The target was an XkdW family protein from Bacillaceae, with the sequence: MNIALAIMQLFPNAKPMEDFLVMDEGEGQFIAEWHINAPIPTEEELEKAWEEYLANKSEPKPTPEEIIENLEQENEQLKEKIELIQQALDDLILSGGGL

The starting binder was a nanobody, numbered sequentially along its chain: QVQLVESGGGLVQAGGSLRLSCAASGIISRFNELAWYRQDPGKQRALVARITRRGRTDYDDSVKGRFTISRDNAKNTVHLQMNSLKPEDTAVYYCNAVDYNEPVQYWGQGTQVTVSS

A model of the two together, with the target as the first chain:
Amino acid sequence: MNIALAIMQLFPNAKPMEDFLVMDEGEGQFIAEWHINAPIPTEEELEKAWEEYLANKSEPKPTPEEIIENLEQENEQLKEKIELIQQALDDLILSGGGL
Amino acid sequence: QVQLVESGGGLVQAGGSLRLSCAASGIISRFNELAWYRQDPGKQRALVARITRRGRTDYDDSVKGRFTISRDNAKNTVHLQMNSLKPEDTAVYYCNAVDYNEPVQYWGQGTQVTVSS
Repeated sequence: MNIALAIMQLFPNAKPMEDFLVMDEGEGQFIAEWHINAPIPTEEELEKAWEEYLANKSEPKPTPEEIIENLEQENEQLKEKIELIQQALDDLILSGGGL
Repeated sequence: QVQLVESGGGLVQAGGSLRLSCAASGIISRFNELAWYRQDPGKQRALVARITRRGRTDYDDSVKGRFTISRDNAKNTVHLQMNSLKPEDTAVYYCNAVDYNEPVQYWGQGTQVTVSS
């Protein structure tokens, strides 16, 4: 079990070496520092997180093409939202609303 | 598992030289940072020298120009060449390695360096 990777599975936003520190001095890994605003995980919680990490690590990473496609979809959604906001502003201005 | 084993410490007269070596049980090129630390009794470990994967080095001000850190990826070793040694350089020296993909700090057992006046 890699304790640091198990912690990152439990706390995906934690920054290793800043929010926690795991060391190995030749006799196995241990939590040397804990700065996360949560209780230190139990060994059982770490073991479950490690098994979940192993299950997830077999998932393929998104290819550059998949990343680009996802970003293009997000951009299109944002453009649609901008058009709706612009339309609402135009309606307010043209209607001569009691602004 | 990664294991780090230091060697090359010992007793030397002031003005002398030592070469510390750290052998890794795995491929050393995986580590983003390799370093030597020193520890004085009752104090926290202090950085002496660091080398990145790309070869950039950083030194504590007290050792600049006297110590040189280097890495040999083919032999899976990191070295600290210690020249112009002073009695104040007396400490236990530790090898340290960090891989950000498995964000665990790896440490060796330490090697004693003693510089007599």

All structures and binding outcomes were predictions drawn from modelled interfaces, not measurements.

The first step made V98I+E102R in the binder's CDR3 loop, where Val98 grazed target Met17 and Glu102 grazed target Asn2 and Leu5. The calculation strongly disfavored the pair, and the starting design remained the parent. No reliable binding mode emerged, a loss that such faint original contacts did little to explain.

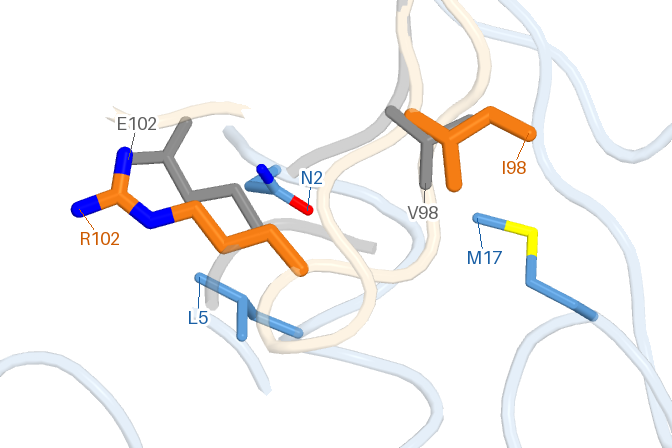
E102R and V98I are shown with old side chains in gray, new ones in orange, and target Asn2, Leu5 and Met17 in blue. The close-ups each come from a single predicted structure, whose polar contacts are dashed; the text follows the consensus of the predictions, so the two can differ.

I28L+Y100R+N101Y changed three peripheral residues: Ile28 in CDR1 and Tyr100 in CDR3 had no lasting contact, while Asn101 just reached target Leu5. This step was strongly disfavored. The binder could not be placed with confidence, and the contacts did not reveal which mutation was responsible.

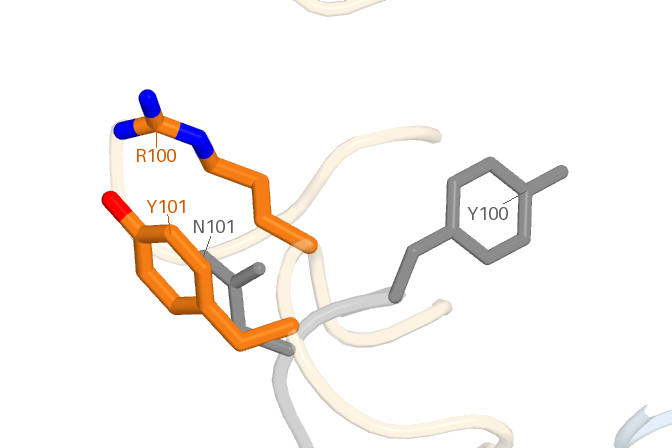
N101Y and Y100R are shown, with no target residue near enough to draw.

In P103S+Y106F, the replaced proline had rested against target Ala4, Met8 and Pro16, and the tyrosine against target Asp24. The variant was heavily disfavored and had no dependable pose. A small, polar serine probably covered that nonpolar patch poorly, although loss of the tyrosine hydroxyl may also have mattered.

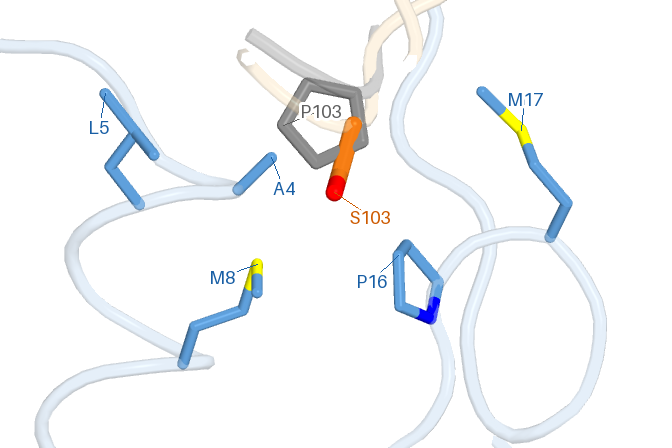
P103S is shown beside target Ala4, Leu5, Met8, Pro16 and Met17.

V98I+V104L enlarged two valines, Val98 at the edge of target Met17 and Val104 against target Val22, Met23 and Gln29. The calculation disfavored this by a wide margin and gave no convincing complex. Leucine lacks the beta branching that suits an extended backbone, a possible cause that could not be separated from V98I.

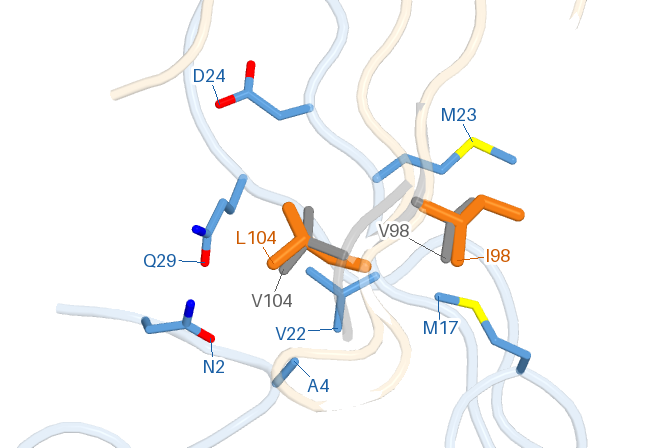
V104L and V98I are shown with target residues including Met17, Val22, Met23 and Gln29.

N101Y+V104Y put tyrosines in place of Asn101, which brushed target Leu5, and Val104, which lay on target Val22, Met23 and Gln29. It was strongly disfavored, again without a trustworthy binding mode. The space occupied by valine may have been too tight for an aromatic ring.

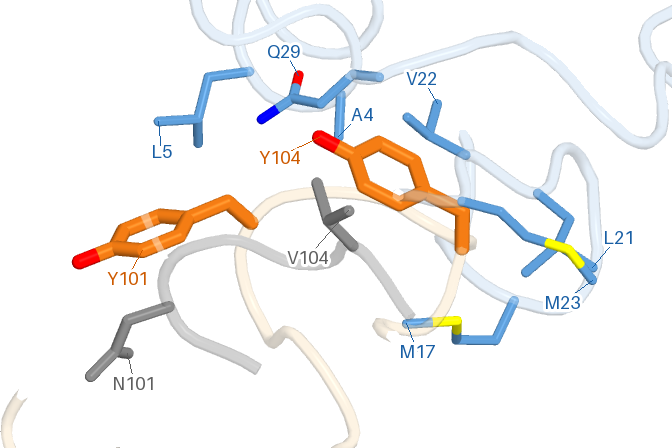
V104Y and N101Y are shown with target residues including Leu5, Val22, Met23 and Gln29.

P103W+Q105M replaced the proline on target Ala4, Met8 and Pro16, along with Gln105, which touched target Met17 and Leu21 and formed backbone hydrogen bonds with target Val22 and Asp24. The calculation favored the pair, and it became the parent. Trp103 covered target Met8, Pro16 and Met17, while Met105 kept the backbone bonds and lay against target Leu21 and Met23. Binder Glu102 also gained a backbone hydrogen bond to target Asn2. Better burial of nonpolar surface was the likely reason, though neither mutation was tested alone.

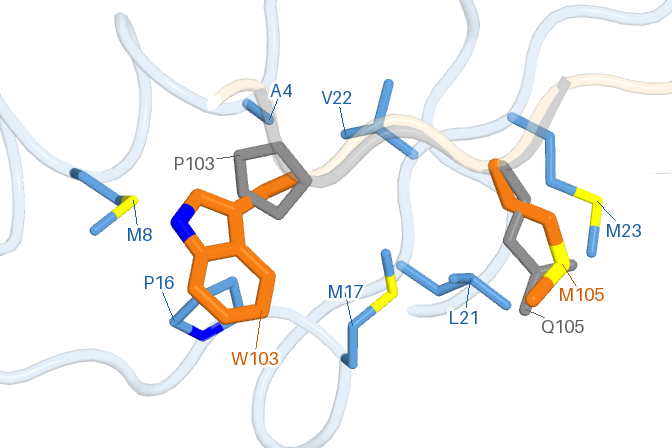
P103W and Q105M are shown with target residues including Met8, Pro16, Met17, Leu21 and Met23.

R54I+M105R altered Arg54, a CDR2 residue without a steady partner, and the methionine lying on target Leu21 and Met23. The step was disfavored. Arg105 preserved the backbone bonds but lost both packing contacts, while binder Val98 settled against target Met17. A charged side chain presumably suited this hydrophobic face of the target strand less well.

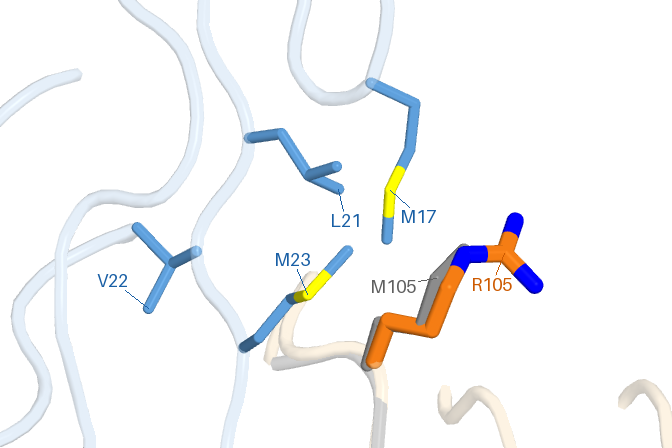
M105R is shown beside target Met17, Leu21, Val22 and Met23.

R53G+G55S+W103F combined mutations at two noncontacting CDR2 positions with replacement of the tryptophan on target Met8, Pro16 and Met17. The calculation was essentially indifferent, so the parent was retained. Phe103 touched target Leu5, Met8 and Pro16, and binder Val104 lost its contact with target Met23. Either aromatic ring seemed able to cover the patch.

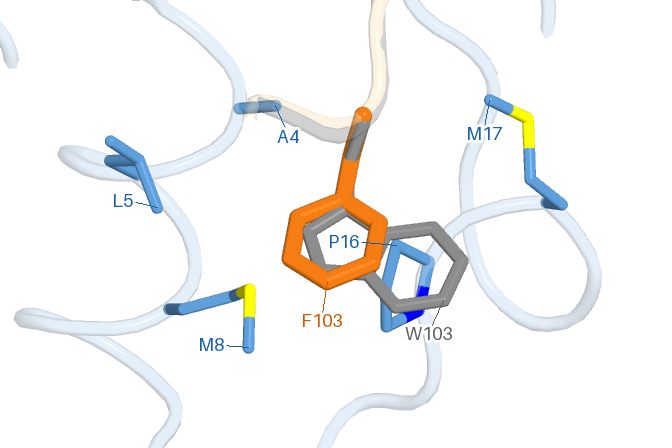
W103F is shown beside target Ala4, Leu5, Met8, Pro16 and Met17.

N101D+V104I changed the asparagine skimming target Leu5 and the valine on target Val22, Met23 and Gln29. Favored by the calculation, both mutations were carried forward. The binder shifted, with Ile104 meeting target Asn2, Val22 and Gln29, while Asp101 still only skimmed Leu5. Isoleucine may have helped by adding bulk while keeping beta branching, but the new charge could also have contributed.

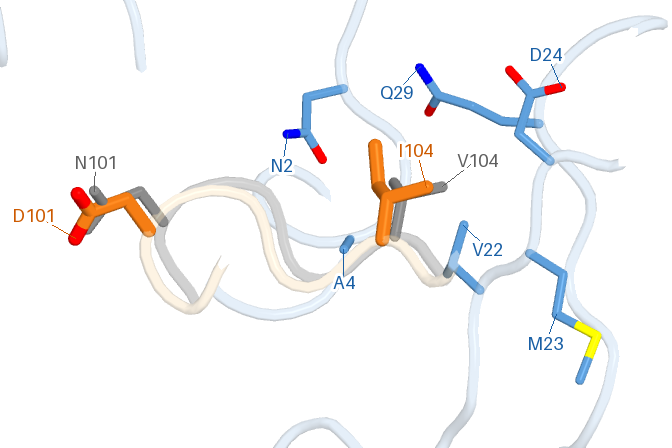
V104I and N101D are shown with target residues including Asn2, Val22, Met23 and Gln29.

Y100K+Y106N removed two binder tyrosines, of which Tyr100 had no consistent contact and Tyr106 leaned on target Asp24. The result was strongly disfavored. In an altered pose, Lys100 scarcely reached target Glu66 and Asn106 scarcely reached Asp24, although Ile104 picked up target Met23. Losing the broad ring at position 106 plausibly cost useful packing.

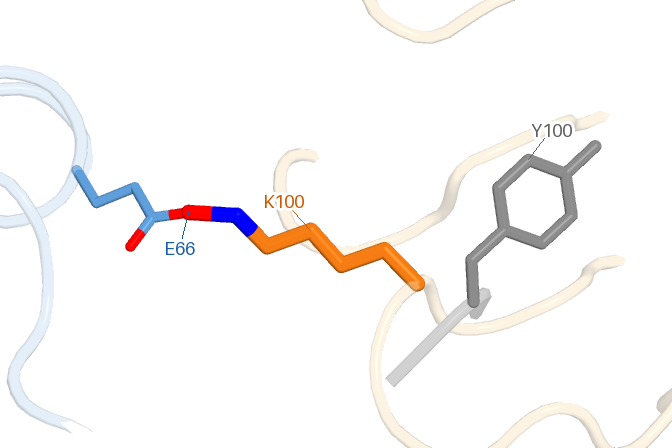
Y100K is shown with target Glu66.

I28L+N32S+W103F changed two CDR1 residues that made no stable contact, together with Trp103 on target Met8, Pro16 and Met17. This combination was favored and became the parent. Phe103 again lay on target Leu5, Met8 and Pro16, while Leu28 and Ser32 found no steady partner. Since W103F had earlier been part of a neutral step, the CDR1 mutations or the changed parent may have mattered; the contacts did not settle this.

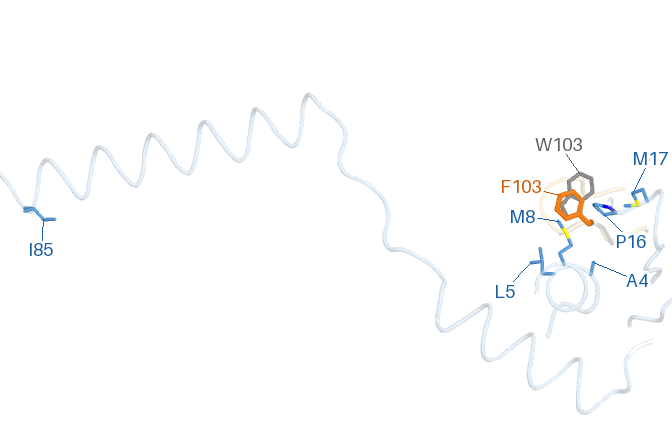
W103F is shown with target residues including Leu5, Met8, Pro16 and Met17.

Y100L+I104V replaced the unengaged Tyr100 and shortened Ile104, which in this parent rested only on target Gln29. The calculation strongly disfavored it. Yet Leu100 gained target Met17, and Val104 touched both Val22 and Gln29 of the target. The contacts therefore did not explain the result, and an effect on the shape of CDR3 was one possibility.

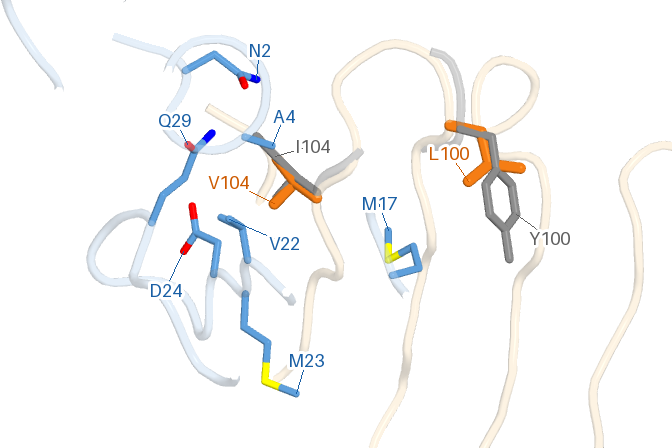
I104V and Y100L are shown with target residues including Met17, Val22 and Gln29.

R53G+G55P+R56G rewrote three CDR2 positions, none in steady contact with the target. It was disfavored. The new residues made no lasting contacts either, suggesting an indirect cause such as altered loop geometry or the removal of two positive charges.

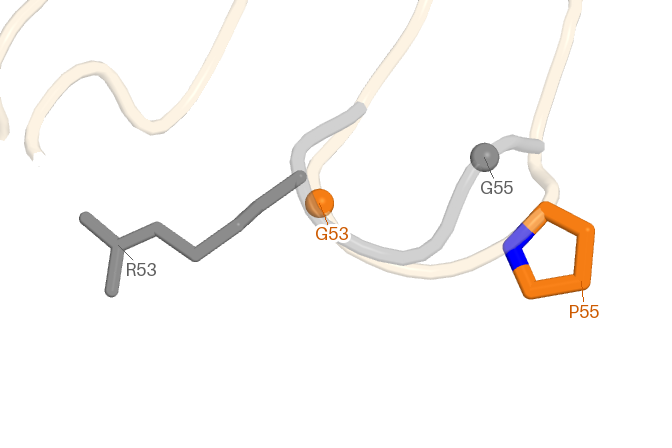
G55P and R53G are shown, with no target residue within drawing distance.

E102L+I104F changed Glu102, with its backbone hydrogen bond to target Asn2, and Ile104, next to target Gln29. The pair was heavily disfavored, and no reliable pose was found. As with leucine and tyrosine earlier, a larger residue without beta branching may have fitted position 104 badly, though each came with another mutation.

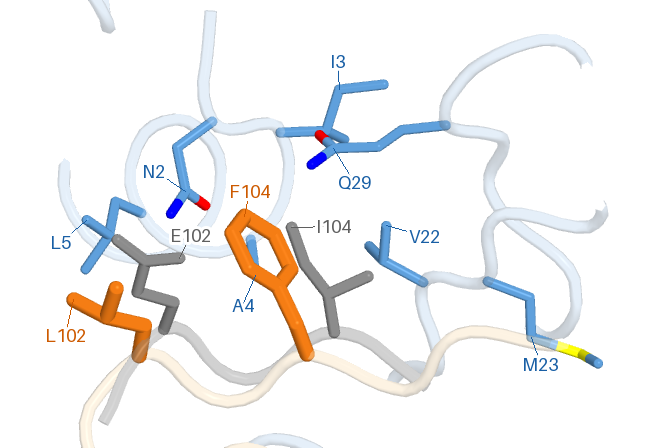
I104F and E102L are shown with target residues including Asn2, Val22, Met23 and Gln29.

D101M+F103V+Y106Q replaced the aspartate grazing target Leu5, the phenylalanine on target Leu5, Met8 and Pro16, and the tyrosine on target Asp24. The calculation strongly disfavored the variant and could not position it confidently. Removing two interfacial rings at once probably left too little packing surface.

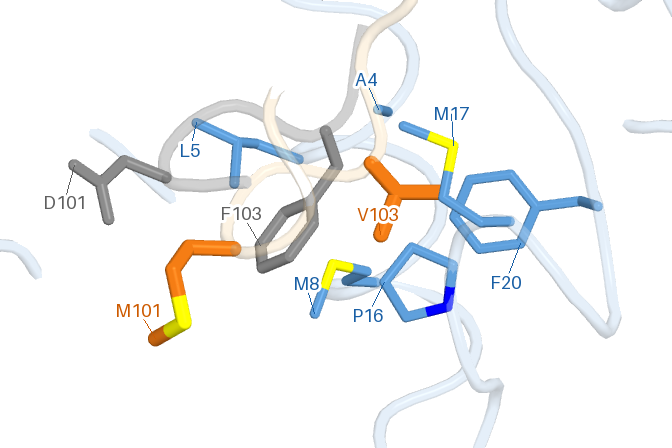
F103V and D101M are shown with target residues including Leu5, Met8 and Pro16.

D99N+F103L+Y106W altered Asp99, in light contact with target Met17, as well as Phe103 on target Leu5, Met8 and Pro16 and Tyr106 on target Asp24. It was strongly disfavored. Asn99 had no persistent contact, Leu103 kept Leu5 and Pro16 but lost Met8, and Trp106 still lay on Asp24. Poorer coverage of the nonpolar patch was a plausible cause, although the other mutations may have shared in the loss.

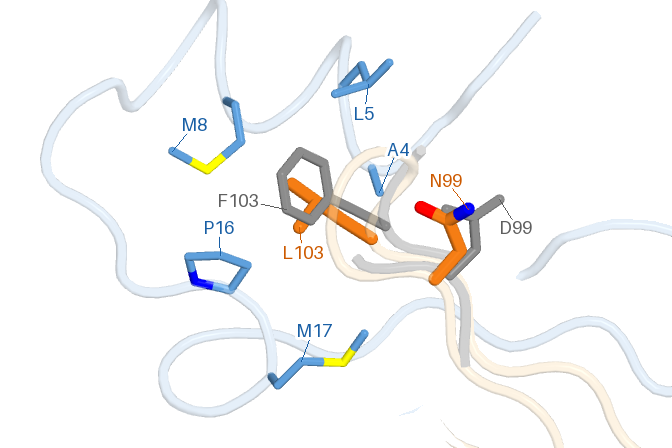
F103L and D99N are shown beside target Ala4, Leu5, Met8, Pro16 and Met17.

The best design carried I28L+N32S+N101D+P103F+V104I+Q105M. It had a confidently modelled interface and was strongly favored over the start. Its sequence was: QVQLVESGGGLVQAGGSLRLSCAASGILSRFSELAWYRQDPGKQRALVARITRRGRTDYDDSVKGRFTISRDNAKNTVHLQMNSLKPEDTAVYYCNAVDYDEFIMYWGQGTQVTVSS

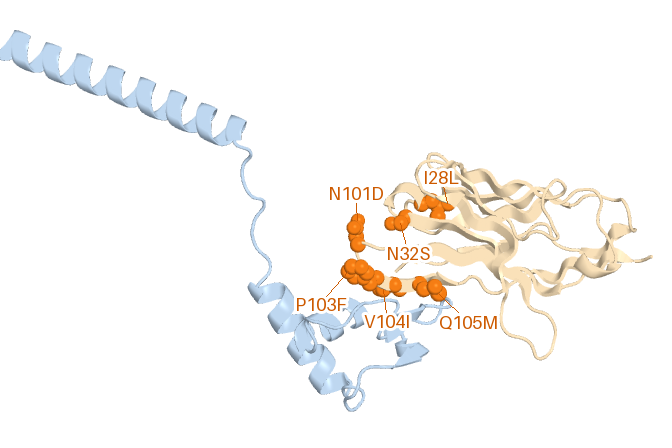
The final complex is shown with the target in pale blue, the binder in pale orange and the mutated side chains as orange spheres.

Overall, the predictions favored a binder whose CDR3 ran alongside the target strand from Leu21 to Asp24. Binder Met105 formed backbone hydrogen bonds with target Val22 and Asp24, and framework Trp107 bonded to the Asp24 backbone while lying on target Met23 and Glu25. At the margins, binder Val98 met target Met17 and binder Glu102 bonded to target Asn2.

Around this pairing, the preferred side chains were an aromatic ring at 103 over target Met8 and Pro16, a beta-branched isoleucine at 104 near target Gln29, a flexible nonpolar methionine at 105 across target Leu21 and Met23, and tyrosine at 106 against target Asp24. Because mutations always came in groups, each preference remained an inference. The predictions argued against combinations that put serine, valine or leucine at 103, leucine or an aromatic ring at 104, or arginine at 105, and against those that replaced Tyr106 or even the noncontacting Tyr100.